Interviewer: The target is the bacterial glycine cleavage system transcriptional repressor.

Target sequence: MATESLIVISALGSDRPGIVHALSRTVLEYGGNILDSRMTLLGGEFAVLMLVAGEEDALARLEQDRATLEGKLDLALTLKRTRSGDTGQQALPYEVEVVAMDHPGIVHEIAEFFSGRGINIADLTTGTYAAPHTGTAMFRLHLALSIPTEHSVARLREAFLDFCEGRNLDATMTPKR

Starting binder: SEAERRRRLTAEAYGTFETFLYEFLEKLEKEDPGADVNIYLIFVKYDAEKDEKVFTIYYILNGERREEILRIKL

Predicted structure:
């Protein structure tokens, strides 16, 4: 089997219909295959991340044409060569959810707790909302973690929940199946 | 070829999803005008058992966590 190369495409543009369709069609036209992707709406912008597999010369043409494609598609594009996320590293996937009244510094405090212990944050998303009964501005944070097997997950979870309790943060930490 | 067909079907699924997304947002606005809606993640994966591209919209509607899912056969 021929080995394909991998590239991540980051696209940012105004929130409007046609962005996702145009980007996916462009990838197809260059001979790429879209594997995983993530998308979000933030403010007035639409953001897309696509993991694309393709033959080396196809991905090289895509990279060479980046600036032209930005103009044609009216998107800010970044392309970065990458490899499979499965590197054979021994790590356990976990999810963290934190809910609290919105205040500055929550994301930094949580990220520092894990990074200070050498734990990689694979994904981080946040959002604000109004509590259903009170209308109180609430903050939610979701993390995907890759916990190296040399850590005691039980001790890490205990330390994290204690850390959150001391800061009046409502938190859970559970395995991702 | 089969690989080319699958690449085309995959790209077409993204177009179908985009239509679905904006129709979904319009429907929410019509059913609950002025609702507090926050889409915080759209996750796309391949379900090998069903040979489907799966688009999941994770959102908060008036403080409640919800999901909306579109499955497209490849």
């Amino acid at each position: 089997m021929a080995t394909e190369s991998l590239i991540v495409i980051s696209a940012l543009g105004s929130d409007r219909p046609g962005i996702v369709h145009a980007l996916s069609r462009t990838v197809l036209e260059y001979g790429g295959n879209i594997l995983d992707s993530r998308m979000t709406l933030l403010g007035g912008e639409f953001a897309v991340l696509m993991l694309v597999a393709g033959e080396e010369d196809a991905l090289a043409r895509l990279e060479q044409d980046r600036a032209t494609l930005e103009g044609k598609l009216d998107l800010a594009l970044t392309l970065k060569r990458t490899r499979s996320g499965d590197t054979g590293q021994q790590a356990l996937p976990y999810e963290v959810e934190v809910v609290a009244m919105d205040h500055p510094g929550i994301v930094h405090e949580i990220a520092e707790f894990f990074s200070g212990r050498g734990i990689n944050i694979a994904d981080l998303t946040t959002g604000t909302y109004a509590a259903p009964h009170t209308g109180t501005a609430m903050f939610r944070l979701h993390l995907a973690l890759s916990i190296p097997t040399e850590h005691s997950v039980a001790r890490l979870r205990e330390a994290f929940l204690d850390f959150c309790e001391g800061r009046n943060l409502d938190a859970t930490m559970t395995p991702k199946r | 070829s089969e690989a080319e067909r699958r690449r085309r079907l995959t790209a077409e699924a993204y177009g179908t999803f985009e239509t679905f997304l904006y129709e979904f947002l319009e429907k929410l606005e019509k059913e609950d005008p002025g609702a507090d809606v926050n889409i915080y993640l759209i996750f796309v994966k391949y379900d090998a058992e069903k040979d489907e591209k799966v688009f999941t919209i994770y959102y908060i509607l008036n403080g409640e966590r919800r999901e909306e899912i579109l499955r497209i056969k490849l």

Designer: Every structure and outcome here is a computational prediction, with nothing measured in an assay.

Interviewer: The first variant changes the binder's arginine 8 to tyrosine and alanine 11 to threonine. In the binder's helix, both original residues rest against target Leu28, and Ala11 also has a backbone hydrogen bond with target Ser24. Could these replacements weaken the interaction?

Designer: Yes, they are predicted to weaken it, so the starting design remains the parent. Tyr8 only grazes target Leu28, while Thr11 touches target Ser24, Arg25 and Leu28 without the hydrogen bond. The helix may sit less comfortably, but either replacement could be responsible.

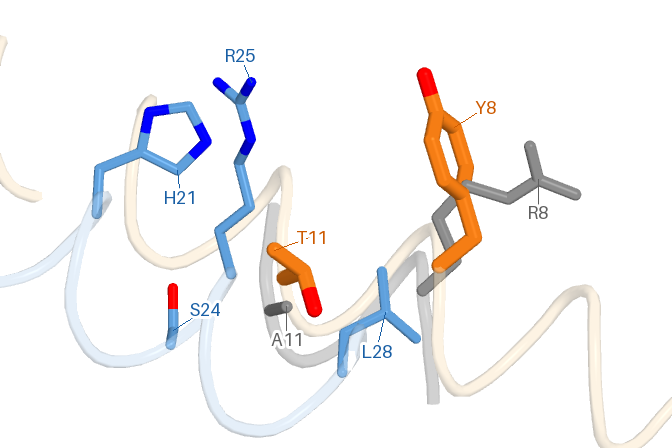
Arginine 8 to tyrosine and alanine 11 to threonine near target Ser24, Arg25 and Leu28, with old side chains gray, new ones orange and target residues blue. Only one of the repeated predictions is pictured each time, with dashes for its possible hydrogen bonds; some don't hold up in repeat predictions, and the text doesn't count them.

Interviewer: Tyr40, on the binder's first strand, only brushes target Thr40, Thr125 and Arg140. Is the tyrosine 40 to glutamine variant a stronger binder?

Designer: Yes, it is predicted to be stronger, and it becomes the parent. Gln40 gains a backbone hydrogen bond with target Thr40. Binder Gly63 gains one with target Arg140, and binder Arg65 no longer sits close to that like charge. A slimmer, flexible side chain may let the strands settle against this polar surface.

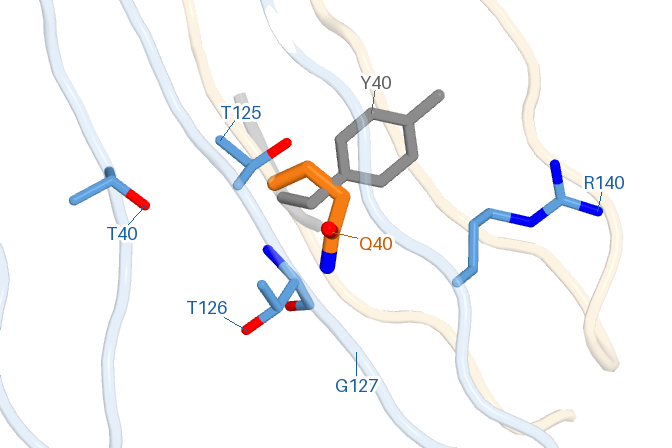
Tyrosine 40 to glutamine, with target Thr40, Thr125, Thr126 and Arg140.

Interviewer: Binder Ile42 pairs backbone to backbone with target Met39 and lies against it. What's the effect of isoleucine 42 to tyrosine?

Designer: Negative, and heavily so in the prediction. The parent stays. This variant has no reliably modelled placement on the target, so I can't describe new contacts. Plausibly the large ring disrupts the strand pairing, which the compact, branched isoleucine suits.

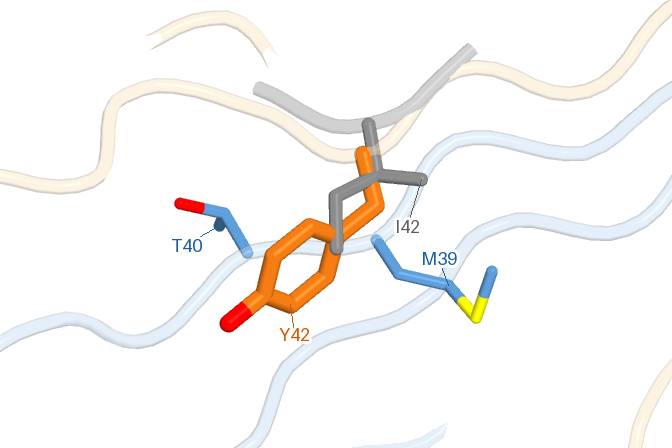
Isoleucine 42 to tyrosine, with target Met39 and Thr40.

Interviewer: Arg66, on the binder's third strand, has no consistent contact with the target. Does arginine 66 to lysine raise, lower or preserve binding?

Designer: It is expected to preserve it, and the parent is unchanged. Lysine keeps the positive charge and likewise finds no lasting partner on the target.

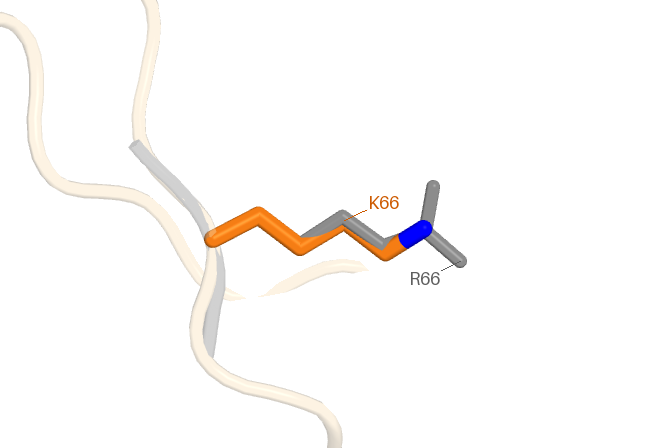
Arginine 66 to lysine, with no target residue near enough to draw.

Interviewer: Binder Phe43 lies against target Arg38 and Asp123, and binder Lys53 hydrogen-bonds to the backbone of target Ile34 and Leu35. Would combining phenylalanine 43 to leucine with lysine 53 to methionine improve our hit?

Designer: No, it's a predicted setback, so we keep the parent. Leu43 retains only target Arg38, and Met53 makes no stable contact. The binder's helix contacts change too: Arg7 moves from target Asn33 to Leu28, Arg8 loses target Leu28, and Ala11 loses its bond with target Ser24. Methionine cannot donate lysine's hydrogen bonds, a possible cause, though this pair doesn't isolate it.

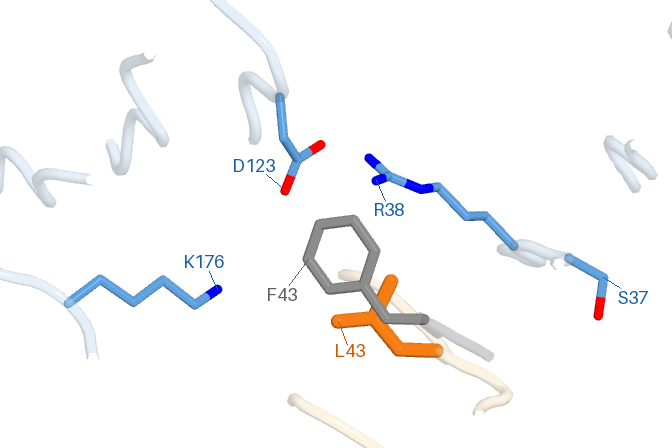
Phenylalanine 43 to leucine, with target Ser37, Arg38 and Asp123.

Interviewer: Binder Glu18 hydrogen-bonds to the target backbone from Gly18 through His21, while Ile60, on the binder's second strand, just reaches target Arg140. Following glutamate 18 to aspartate and isoleucine 60 to leucine, how does the binder compare with the parent?

Designer: It binds better in the prediction, and both replacements carry forward. Asp18 keeps all those bonds and also nestles against target His21, and binder Tyr22 adds close contact with target Asp15. Leu60 lightly touches target Gly127 and Arg140. A carboxylate suits the exposed backbone NH groups where a target helix begins, and the shorter one may fit more snugly, but I can't divide the credit.

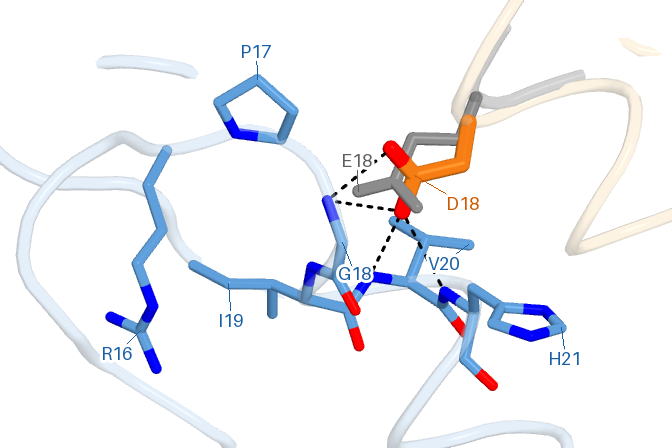
Glutamate 18 to aspartate, with target Gly18, Ile19, Val20 and His21.

Interviewer: Binder Tyr22 covers the target loop of Asp15, Arg16 and Pro17, hydrogen-bonding to Asp15 and the backbone of Arg16. Could tyrosine 22 to histidine weaken the interaction?

Designer: Unlikely; the modelled binding stays similar, and the parent stands. His22 keeps only target Pro17, and binder Leu21 loses touch with target Phe46. The contacts don't explain why these losses cost so little.

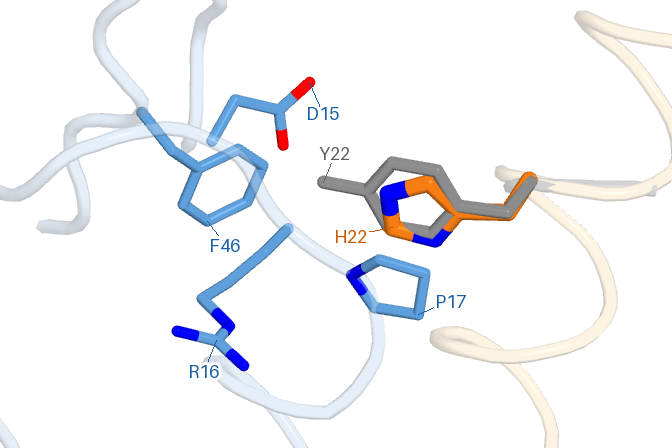
Tyrosine 22 to histidine, with target Asp15, Arg16, Pro17 and Phe46.

Interviewer: Binder Arg7 leans on target Asn33. Is the arginine 7 to alanine variant a stronger binder?

Designer: No, it is predicted to bind about as well, so we leave it aside. Alanine still touches target Asn33, which suggests the long, charged part of arginine contributes little.

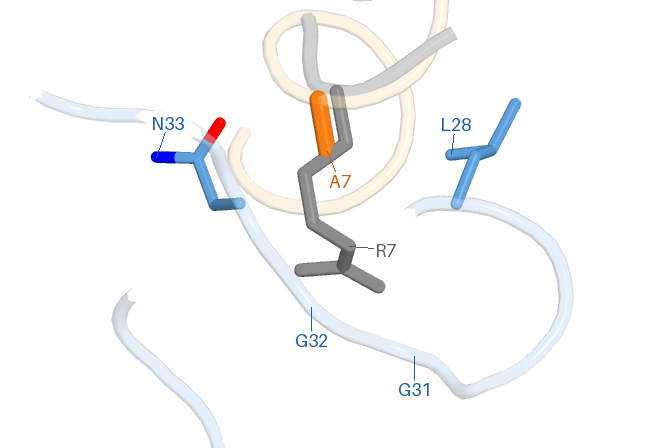
Arginine 7 to alanine, with target Leu28, Gly31, Gly32 and Asn33.

Interviewer: In this parent, binder Arg8 contacts target Leu28, and binder Phe43 contacts target Arg38. What's the effect of arginine 8 to methionine together with phenylalanine 43 to leucine?

Designer: Neutral, as computed, and neither is kept. Each new side chain holds its predecessor's partner, and binder Arg65 comes to rest on target Arg140. Methionine and leucine probably supply enough nonpolar surface to stand in.

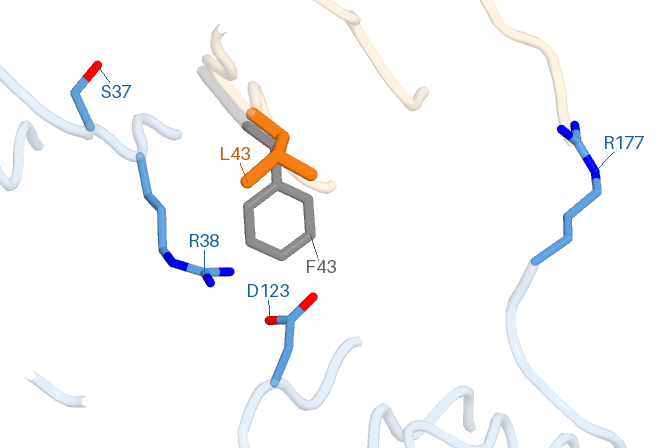
Phenylalanine 43 to leucine, with target Ser37, Arg38, Asp123 and Arg177.

Interviewer: Leu41, on the binder's first strand, sits against target Arg38 and Asp123. Does leucine 41 to methionine raise, lower or preserve binding?

Designer: It preserves predicted binding, and the parent remains. Met41 meets target Thr125 instead, apparently trading one modest contact patch for another.

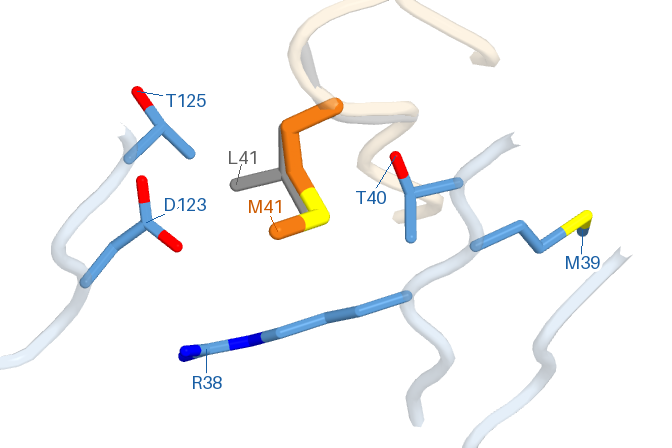
Leucine 41 to methionine, with target Arg38, Asp123 and Thr125.

Interviewer: On that same binder strand, Asn38 has no regular partner on the target. Would swapping the parent for the asparagine 38 to glutamine variant improve our hit?

Designer: Yes, it's a predicted improvement and becomes the parent. Gln38 hydrogen-bonds to the backbone of target Thr128. The amide chemistry is the same, so the extra methylene likely provides the reach that asparagine lacks.

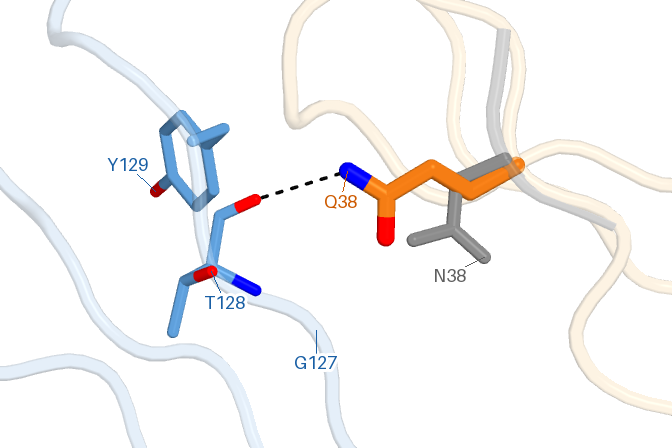
Asparagine 38 to glutamine, with target Gly127, Thr128 and Tyr129.

Interviewer: Binder Arg8 and Ala11 still touch target Leu28, with Ala11 also bonded to target Ser24. Following arginine 8 to isoleucine and alanine 11 to valine, how does the binder compare?

Designer: It binds comparably in the model, so the parent holds. Ile8 keeps target Leu28, and Val11 touches target Ser24, Arg25 and Leu28 without the hydrogen bond. Binder Tyr14 loses target Met39, and binder Lys53 loses its bond to target Ile34. Added nonpolar contact may offset those losses. Since valine is about threonine's size, bulk at position 11 alone seems a poor explanation for the first variant's decline.

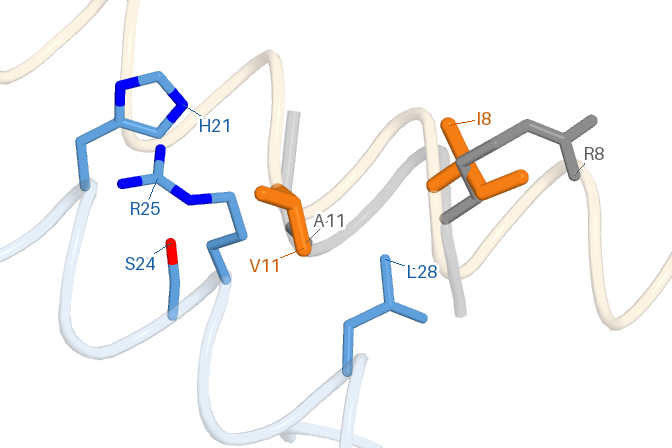
Alanine 11 to valine and arginine 8 to isoleucine, with target Ser24, Arg25 and Leu28.

Interviewer: Binder Phe43 still rests on target Arg38. Could phenylalanine 43 to leucine, by itself, weaken the interaction?

Designer: Unlikely; it should stay similar by the prediction, and we retain the parent. Leucine keeps that contact, so the ring seems dispensable. This points to lysine 53 to methionine as the costly half of the earlier pair, although the parent has since changed.

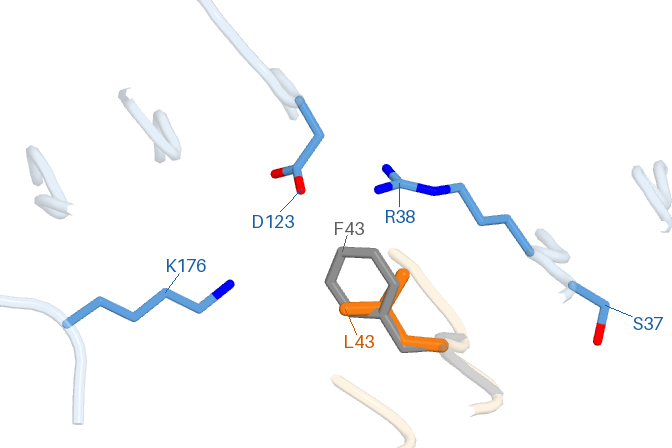
Phenylalanine 43 to leucine, with target Ser37, Arg38, Asp123 and Lys176.

Interviewer: Thr10, in the binder's helix, skims target Asn33 and Ile34. Is the threonine 10 to isoleucine variant a stronger binder?

Designer: No, its expected binding is about the same, and it isn't adopted. Isoleucine skims the same residues, probably too lightly for its hydrophobicity to matter.

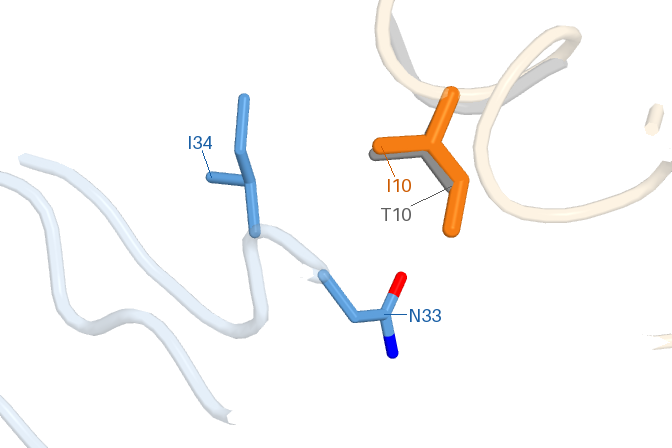
Threonine 10 to isoleucine, with target Asn33 and Ile34.

Interviewer: Returning to binder Arg8, against target Leu28, what's the effect of arginine 8 to isoleucine alone?

Designer: Neutral in the prediction, leaving the parent in place. Ile8 holds target Leu28, and binder Leu60 settles onto target Gly127. The site seems to need aliphatic contact more than charge, and arginine's stem already offers that.

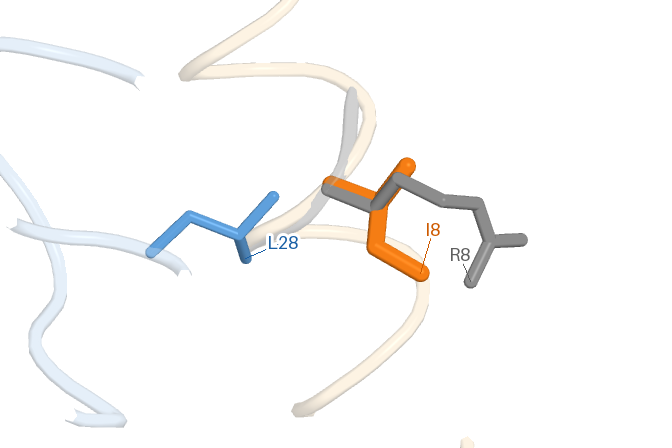
Arginine 8 to isoleucine, with target Leu28.

Interviewer: Leu25, in the binder's helix, makes only glancing contact with target Leu41. Does leucine 25 to arginine raise, lower or preserve binding?

Designer: It is predicted to preserve it, so the parent stays. Arg25 forms a salt bridge with target Asp15, but the pairing may do little more than repay the cost of shedding water.

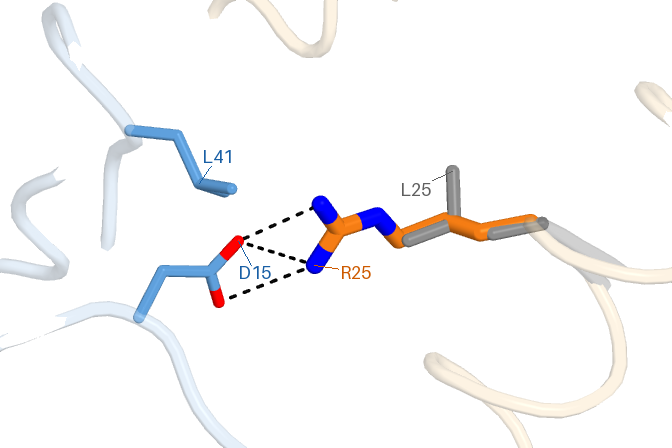
Leucine 25 to arginine, with target Asp15 and Leu41.

Interviewer: Which design comes out best overall?

Designer: The one carrying glutamate 18 to aspartate, asparagine 38 to glutamine, tyrosine 40 to glutamine and isoleucine 60 to leucine. It is predicted to bind far better than the starting design, with a confidently modelled interface.

Final binder: SEAERRRRLTAEAYGTFDTFLYEFLEKLEKEDPGADVQIQLIFVKYDAEKDEKVFTIYYLLNGERREEILRIKL

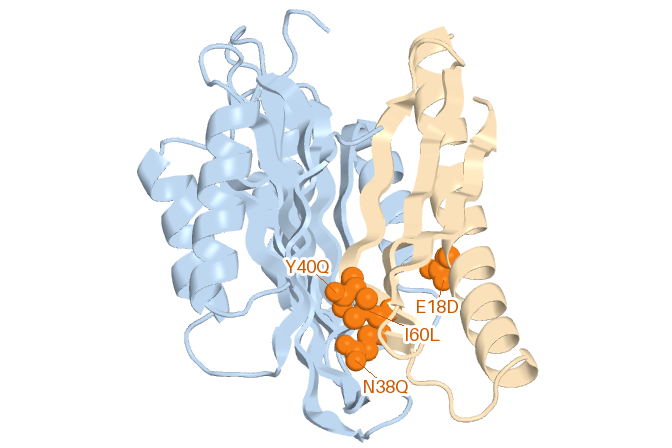
The whole final complex, with the target pale blue, the binder pale orange and side chains that differ from the start as orange spheres.

Interviewer: What does this target want from a binder?

Designer: The predictions favor a strand and a helix working together. On the strand, binder Ile42 and Val44 pair with the backbone of target Met39 and Ser37. Glutamines suit binder positions 38 and 40: in the final model, Gln38 bonds to target Thr128, and Gln40 to target Thr40, Thr125 and Thr126.

On the binder's helix, they favor a carboxylate at position 18 facing the target backbone from Gly18 through His21, with aspartate succeeding alongside binder Leu60. Binder Tyr14 lies against target Val20, Ile34, Met39 and Met50 and hydrogen-bonds to target Ser37, so it looks central, though no variant tests it.

Binder positions 7, 8, 10, 22, 25, 41, 43 and 66 each tolerate a replacement without predicted gain, so extra hydrophobicity or a new salt bridge isn't automatically useful. The predictions argue against tyrosine at binder position 8 combined with threonine at 11, and favor keeping Lys53 as a donor to the backbone of target Ile34 and Leu35. Above all, they favor a compact side chain like isoleucine at binder position 42, avoiding a bulky ring such as tyrosine's.